User: How does a nanobody grip a surface where greasy side chains lie among charged and small polar ones? The target is a phage-related protein from Candidatus Collierbacteria, possibly one domain of it.

Target sequence: MGKYKVWLYRDRNGDSPVEDVIKKLNKVQGSKVSRQILHLSEFGISIHNKSLRKLTKTSLWELRILGRDNIRLFCTETKYGICIIHVFVKKSQKTRISEILISLSRLKTIS

Starting nanobody: QVQLVESGGGLVQPGGSLRLSCAASRSISGAFAVGWYRQAPGKERESVASHYLGGLIIYADSVKGRFTISRDNAKNTVYLQMNSLKPEDTAVYYCTTKSFFSPGPSWGQGTQVTVSS

Predicted starting complex, target first:
């Protein structure tokens, strides 16, 4: 049980594309993501966390799940807790840019 | 609210086995965590086993290799298989779930496990 509330993004139908991605990850990937979500629930978003980086000119934070899996997690602080807006596997820098755009679009719906 | 009902506790000799079950009143497939805690008289409640969304499983060091958490999403049931039981395992065992959208974890009423000669 963590000190910080953490929730997953839901679309207007109440479905969570973030939950869907997590469920489809293999066991190693899923465990790494789950451990990072647990860490966020215990410590929150902290500048001392070297795996976190704020995206310039946005309220988004990128969490790098290091290793060969190249998994990225985008999150933001809200008055209802930390929202996990997006989880994806980075295949290229072009892919990362498109996933940032998805996250910014989702951010507009929760503000 | 999810309601949780534990069962399968009882009296067992050291070295014996028990299987605990936890029936949930609604789907647990999307819960952030399902797990088992225990509380012995005069002690704080401690985590025994946790199963997280994404497949992470964490056991307390005192039960690793002897206890196994599992779940059957179709039956909305969480299990704890307890083997090689010791007197130190005597406690009330509680099932728990955490939802991403609930104010806190949901708890069952508990089931007594007593390991004694």
């Amino acid at each position: 049980m963590g000190k910080y509330k953490v929730w997953l993004y839901r679309d207007r139908n109440g479905d969570s594309p973030v939950e869907d991605v997590i469920k489809k990850l293999n066991k190693v990937q899923g465990s790494k993501v789950s451990r990072q979500i647990l860490h966020l629930s215990e410590f929150g978003i902290s500048i001392h966390n070297k795996s976190l980086r704020k995206l310039t000119k946005t309220s988004l934070w990128e969490l790098r799940i290091l290793g060969r899996d190249n998994i990225r997690l985008f999150c933001t602080e809200t008055k209802y807790g930390i929202c996990i807006i997006h989880v994806f596997v980075k295949k290229s820098q072009k892919t990362r840019i498109s996933e940032i755009l998805i996250s910014l679009s989702r951010l507009k719906t929760i503000s | 609210q999810v309601q949780l009902v534990e069962s399968g506790g009882g009296l067992v000799q050291p070295g014996g086995s028990l299987r605990l079950s936890c029936a949930a009143s609604r789907s647990i497939s999307g819960a952030f965590a399902v797990g088992w805690y225990r509380q012995a008289p005069g002690k704080e409640r401690e985590s025994v086993a946790s199963h997280y969304l994404g497949g992470l499983i964490i056991y307390a060091d005192s039960v690793k290799g002897r206890f196994t958490i599992s779940r059957d999403n179709a039956k909305n049931t969480v299990y704890l298989q307890m083997n090689s039981l010791k007197p130190e395992d005597t406690a009330v065992y509680y099932c728990t779930t955490k939802s991403f959208f609930s104010p806190g974890p949901s708890w069952g009423q508990g089931t007594q496990v007593t390991v004694s000669s």

Advisor: It has to cover the nonpolar patches without burying polar groups that lack partners. At the start, binder F32 in CDR1 rests on the target's helical I37 and L38. CDR2 lies against target I22, K23 and the helix from S31 to L38, while CDR3 meets the strand from V6 to L8 and the terminal M1. Numbering is sequential along each chain, not an antibody scheme. All structures and outcomes here are model predictions, and experiments could show otherwise.

User: What do L53F, G54L and L56F do together in CDR2?

Advisor: Predicted binding is weaker than at the start. Binder L53 originally touches target I22 and K23, G54 makes a backbone hydrogen bond with S31, and L56 lies on S31, S34 and R35. The mutant cannot be placed reliably. Three larger side chains may crowd the helices, but none can be singled out.

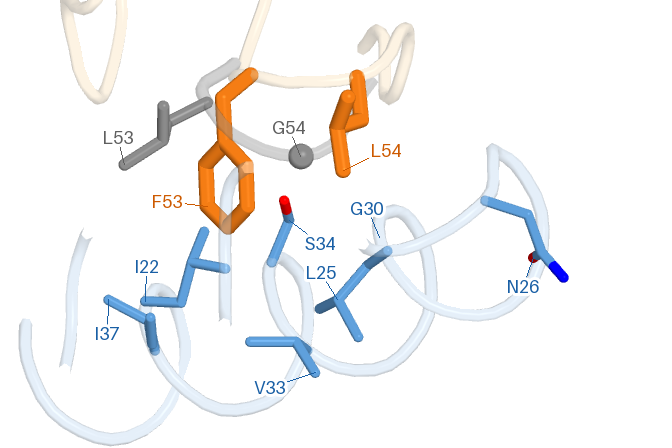
L53F and G54L near target I22, G30 and S34, with old side chains gray, new ones orange and target residues blue. In every panel, a dashed line is a polar contact in that particular model; the text follows the consensus of the predictions, so the two can differ.

User: And L56V alone?

Advisor: This mutant is much less likely to bind, by the model. No dependable pose replaces leucine's contacts with target S31, S34 and R35. Valine is shorter and branches next to the backbone, so it may fail to fill the same space.

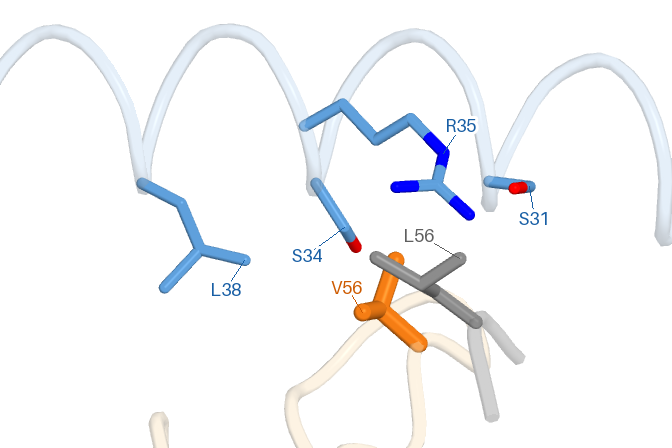
L56V beside target S31, S34, R35 and L38.

User: How about L56W, I58W and F101Q?

Advisor: Predicted binding weakens. Beforehand, binder L56 sits on the helix, I58 grazes target L38 and F101 lies against target W7; afterward, the pose is uncertain. Extra bulk in CDR2 or the lost aromatic ring in CDR3 could be responsible.

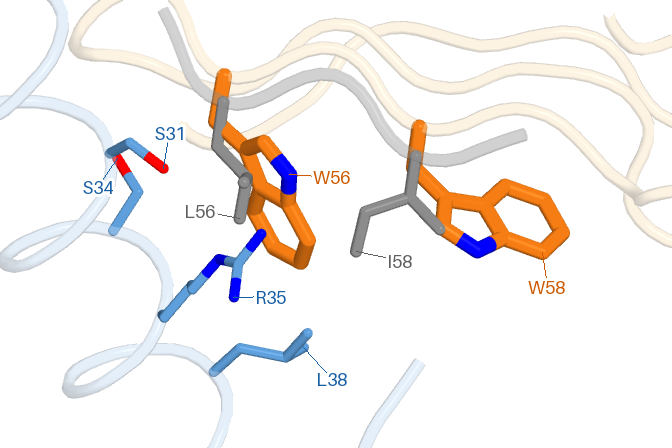
L56W and I58W with target S31, S34, R35 and L38.

User: What does G55K do?

Advisor: Predicted binding is about the same. Glycine only brushes target S31 and S34, whereas lysine reaches I22, K23 and G30 and hydrogen-bonds to the L25 backbone. Meanwhile, binder L53 shifts onto target S34 and I37, giving up I22, K23 and its backbone hydrogen bond to S34. Gains and losses seem to cancel, and the starting sequence remains the best design so far.

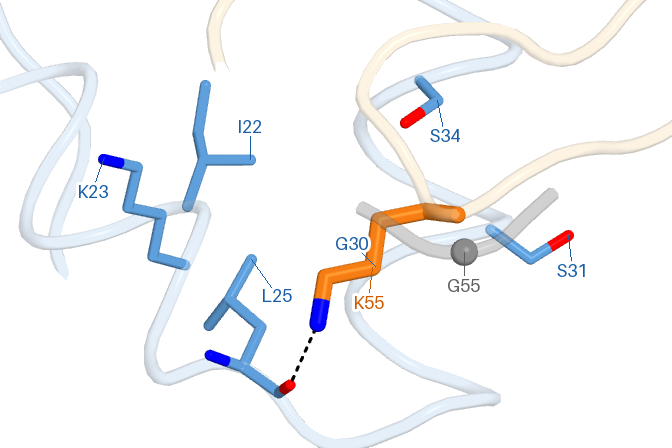
G55K among target I22, K23, L25 and G30.

User: What about P105L in CDR3?

Advisor: Predicted binding is stronger, making this the best design so far. Both proline and leucine touch target M1, so the contacts do not explain the gain. Leucine may fit the nonpolar methionine better, or removing proline may let the loop settle differently.

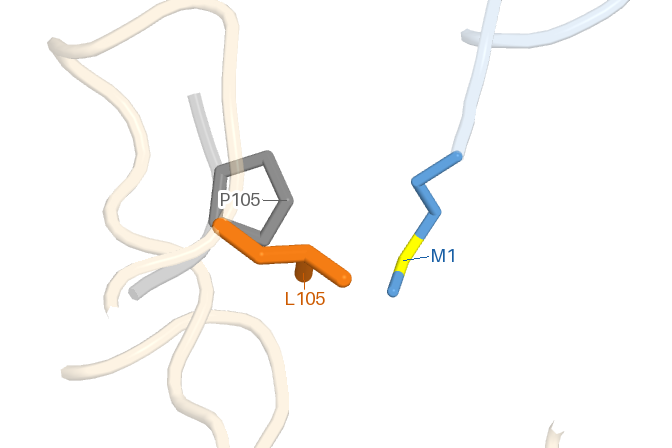
P105L next to target M1.

User: With L105 in place, what does L56F do?

Advisor: Predicted binding is much weaker. Leucine's fit against target S31, S34 and R35 gives way to a complex the model cannot settle. Phenylalanine is also hydrophobic, which suggests that shape matters here as well as greasiness.

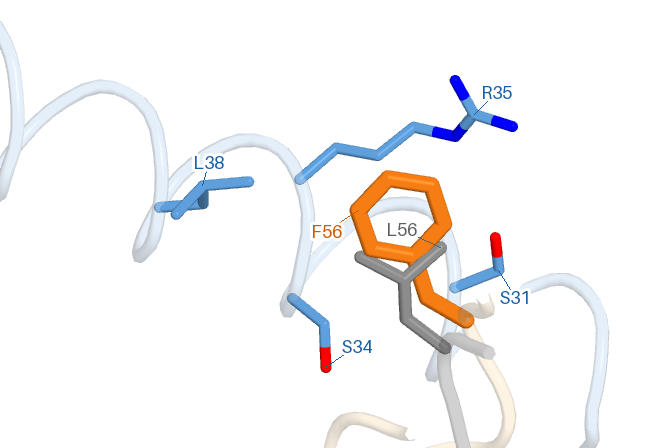
L56F facing target S31, S34, R35 and L38.

User: And K98M?

Advisor: By the model, the mutant is less likely to bind. Binder K98 touches target M1, and with methionine there is no trustworthy pose to inspect. The substitution keeps a long side chain but removes its charge, so the amino group may matter, though its role is unclear.

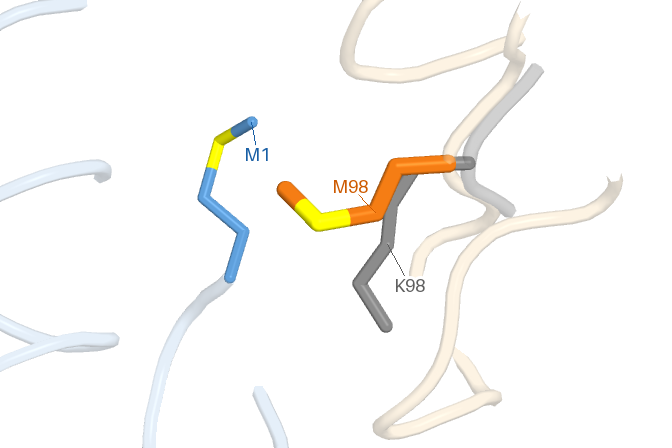
K98M near target M1.

User: What happens with F100S?

Advisor: It weakens predicted binding. Phenylalanine covers target W7 and L8, while serine makes no lasting contact, and binder F32 also loses target L38. This nonpolar stretch of strand appears to need more surface than a small polar side chain offers.

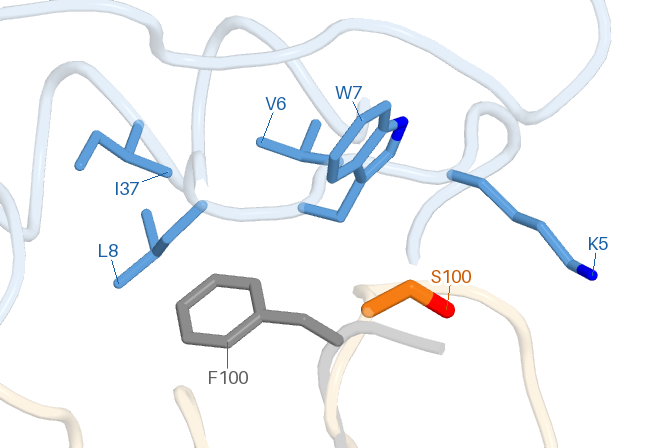
F100S by target V6, W7, L8 and I37.

User: How does F32W fare in CDR1?

Advisor: The mutant is more likely to bind, by the model, and becomes the best design so far. Tryptophan keeps phenylalanine's contacts with target I37 and L38 and adds S34. Wider coverage of the helix plausibly outweighs the loss of a hydrogen bond from binder S29 to target K23.

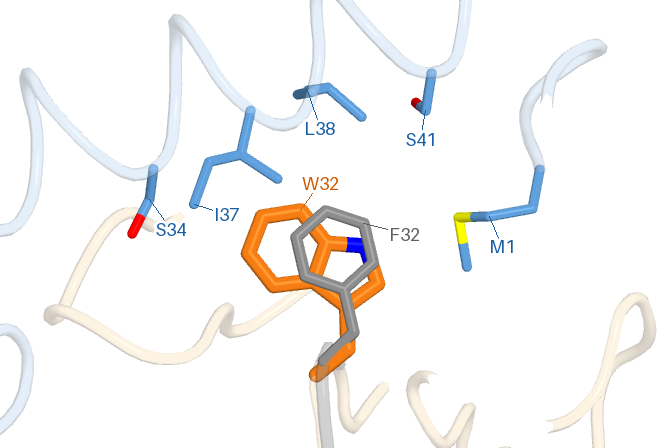
F32W against target S34, I37 and L38.

User: Building on W32 and L105, what about G30Y?

Advisor: Predicted binding comes out weaker. Binder G30 skims target E19 and K23, and tyrosine only skims E19. The large ring finds no real packing at this charged spot and may restrict the loop.

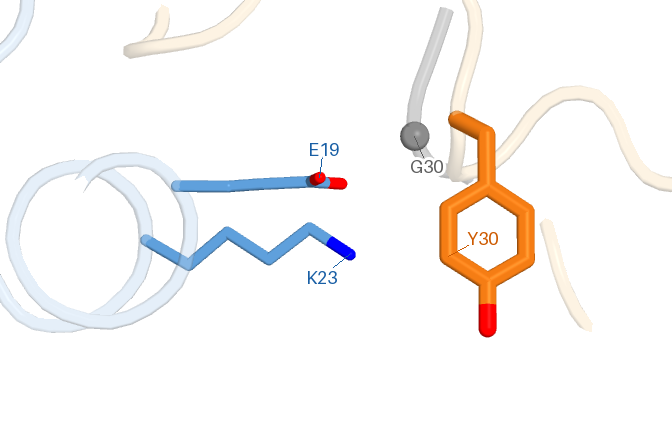
G30Y near target E19 and K23.

User: What does L53F do by itself?

Advisor: It makes predicted binding much weaker. Phenylalanine keeps leucine's contacts with target I22 and K23 and the backbone hydrogen bond to S34, and adds E19. Elsewhere, binder F101 gains target L8, while binder L56 loses target S31. These changes hardly explain so large a drop, although a ring beside the charged E19 may be a poor match.

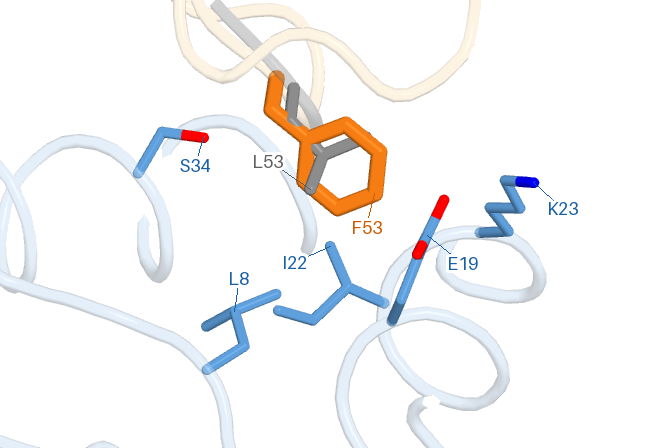
L53F with target E19, I22, K23 and S34.

User: And G30S, F100W and F101Y together?

Advisor: Predicted binding strengthens, and all three enter the best design so far. Binder S30 hydrogen-bonds to target E19, which glycine only approached. W100 keeps target W7 and L8 and extends to V6 and I37, bridging strand and helix. Binder F101 by now rests on target R10; Y101 keeps that, adds W7 and hydrogen-bonds to the L8 backbone. Broader nonpolar cover and new polar partners could both help, but the credit belongs to the set.

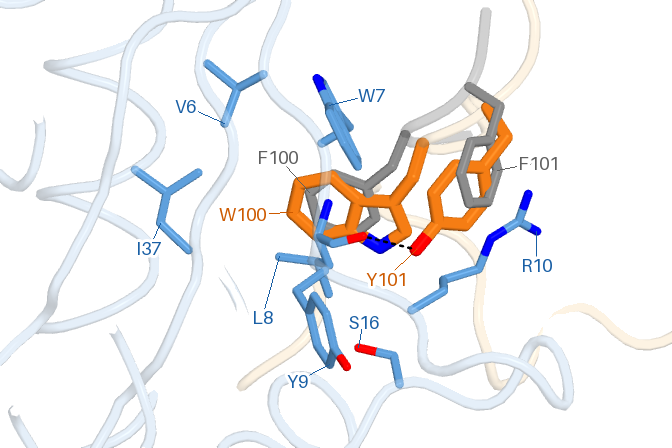
F100W and F101Y along target V6, W7, L8, R10 and I37.

User: How does L56F behave in this background?

Advisor: The mutant is far less likely to bind, by the model. Phenylalanine retains target S31, S34 and R35 and adds L38, but binder Y101 loses its hydrogen bond to the target L8 backbone. Accommodating the ring may shift the nanobody enough to disturb CDR3.

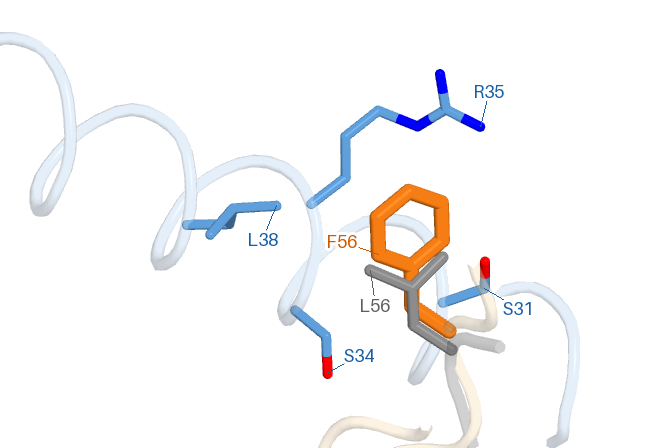
L56F alongside target S31, S34, R35 and L38.

User: And L56T?

Advisor: Predicted binding is much weaker, and the model finds no convincing placement. Threonine's hydroxyl might seem suited to target S31 and S34, which leucine covers, but it shares valine's short, branched shape. With both smaller and larger replacements faring poorly, leucine's particular fit seems to be what counts.

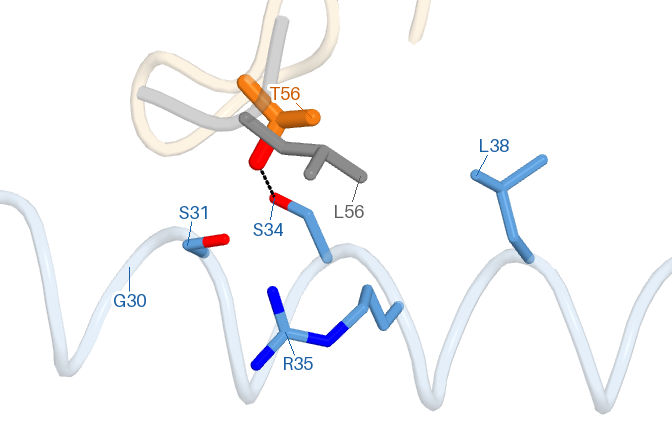
L56T near target S31, S34 and R35.

User: What about S29V, G54Y and Y101I?

Advisor: Together they leave predicted binding far weaker. Binder S29 has a backbone hydrogen bond to target K23 at this stage, and valine loses steady contact. Y54 keeps glycine's backbone bond with target S31, touches I22 and G30, and hydrogen-bonds to E19. However, binder S30 loses E19 and L53 loses I22 and K23, suggesting that tyrosine displaces its neighbors. I101 merely grazes target R10, giving up W7 and the L8 hydrogen bond. Any of these losses could contribute.

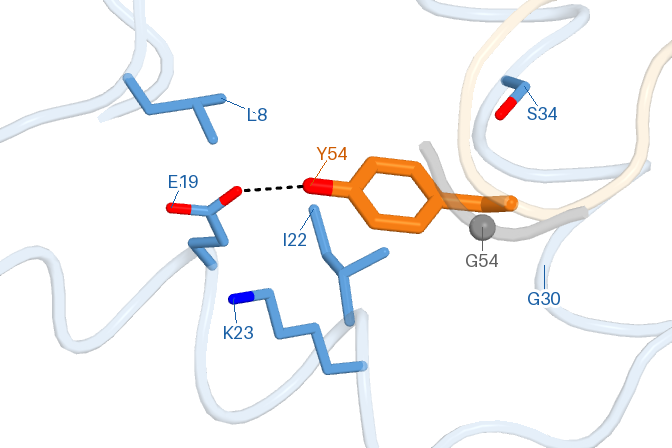
G54Y among target E19, I22, K23 and G30.

User: What comes of W32F, L53F and L56F?

Advisor: By the model, this mutant is much less likely to bind. Binder F32 holds target I37 but drops S34 and L38, F53 keeps leucine's contacts, and F56 loses S34. Binder W100 leaves target V6 and W7, and Y101 trades its hydrogen bond to L8 for one to E19. New contacts from binder Y52 to target M1 and from P103 to K5 suggest a shifted interface, though no single substitution can be blamed.

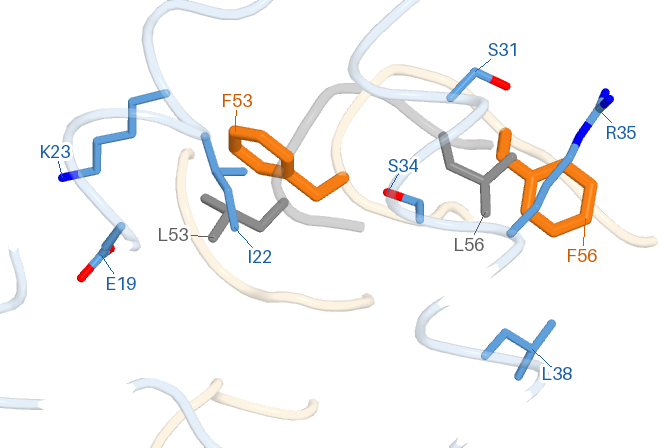
L53F and L56F with target I22, K23, S31, S34 and R35.

User: And L53F alone, with S30, W100 and Y101 present?

Advisor: Predicted binding is weaker. The ring again adds target E19 while keeping I22, K23 and the backbone bond to S34, but binder W100 loses target V6 and W7. As with the earlier L53F single mutant, a contact gained locally comes with a loss elsewhere, perhaps because the ring nudges the binder out of position.

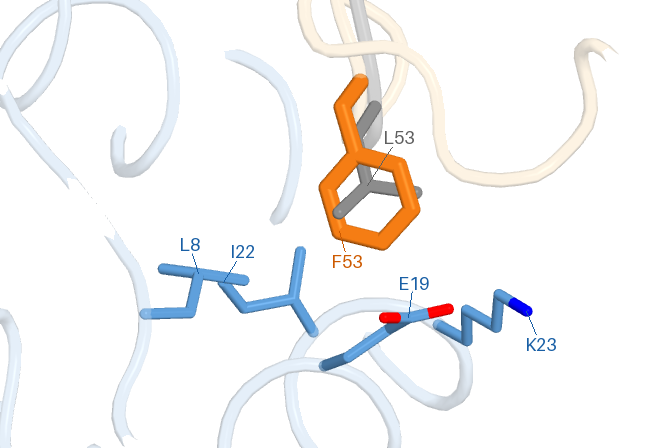
L53F beside target L8, E19, I22 and K23.

User: Which design is best overall?

Advisor: The one carrying G30S, F32W, F100W, F101Y and P105L. Its predicted binding is much stronger than the starting nanobody's, and its interface is modelled with confidence.

Final nanobody: QVQLVESGGGLVQPGGSLRLSCAASRSISSAWAVGWYRQAPGKERESVASHYLGGLIIYADSVKGRFTISRDNAKNTVYLQMNSLKPEDTAVYYCTTKSWYSPGLSWGQGTQVTVSS

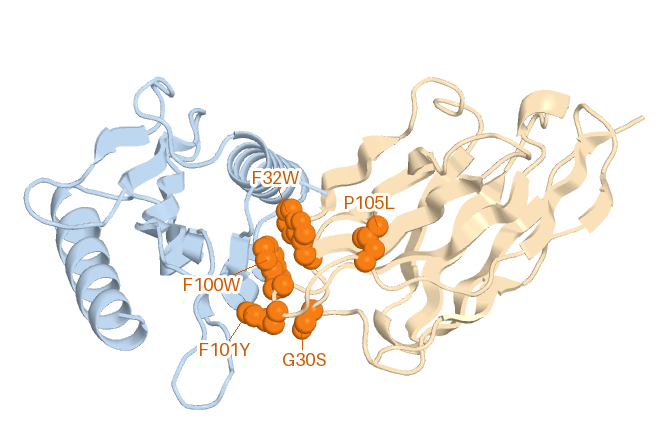
The whole final complex, with the target pale blue, the binder pale orange and side chains that differ from the start as orange spheres.

User: What does this target want from a binder?

Advisor: The predictions favor large aromatics on its exposed nonpolar patches: tryptophan at binder position 32 over target S34, I37 and L38, and tryptophan at 100 over V6, W7, L8 and I37. Tyrosine at 101 and serine at 30 supply hydrogen bonds to the target's L8 backbone and E19, though their support, like that for W100, comes from one combined mutant. Leucine is preferred to proline at 105, beside target M1, and lysine to methionine at 98.

In CDR2, the predictions favor the original fit against the helices: leucines at 53 and 56, with G54 bonding to the target S31 backbone and Y52 resting on target L38. They disfavor phenylalanine at 53 or 56, short branched residues at 56, tyrosine at 30 and serine at 100. Bulk at 54 also looks risky, although it appears only alongside other substitutions. Added contacts seem worthwhile only when the rest of the interface stays seated.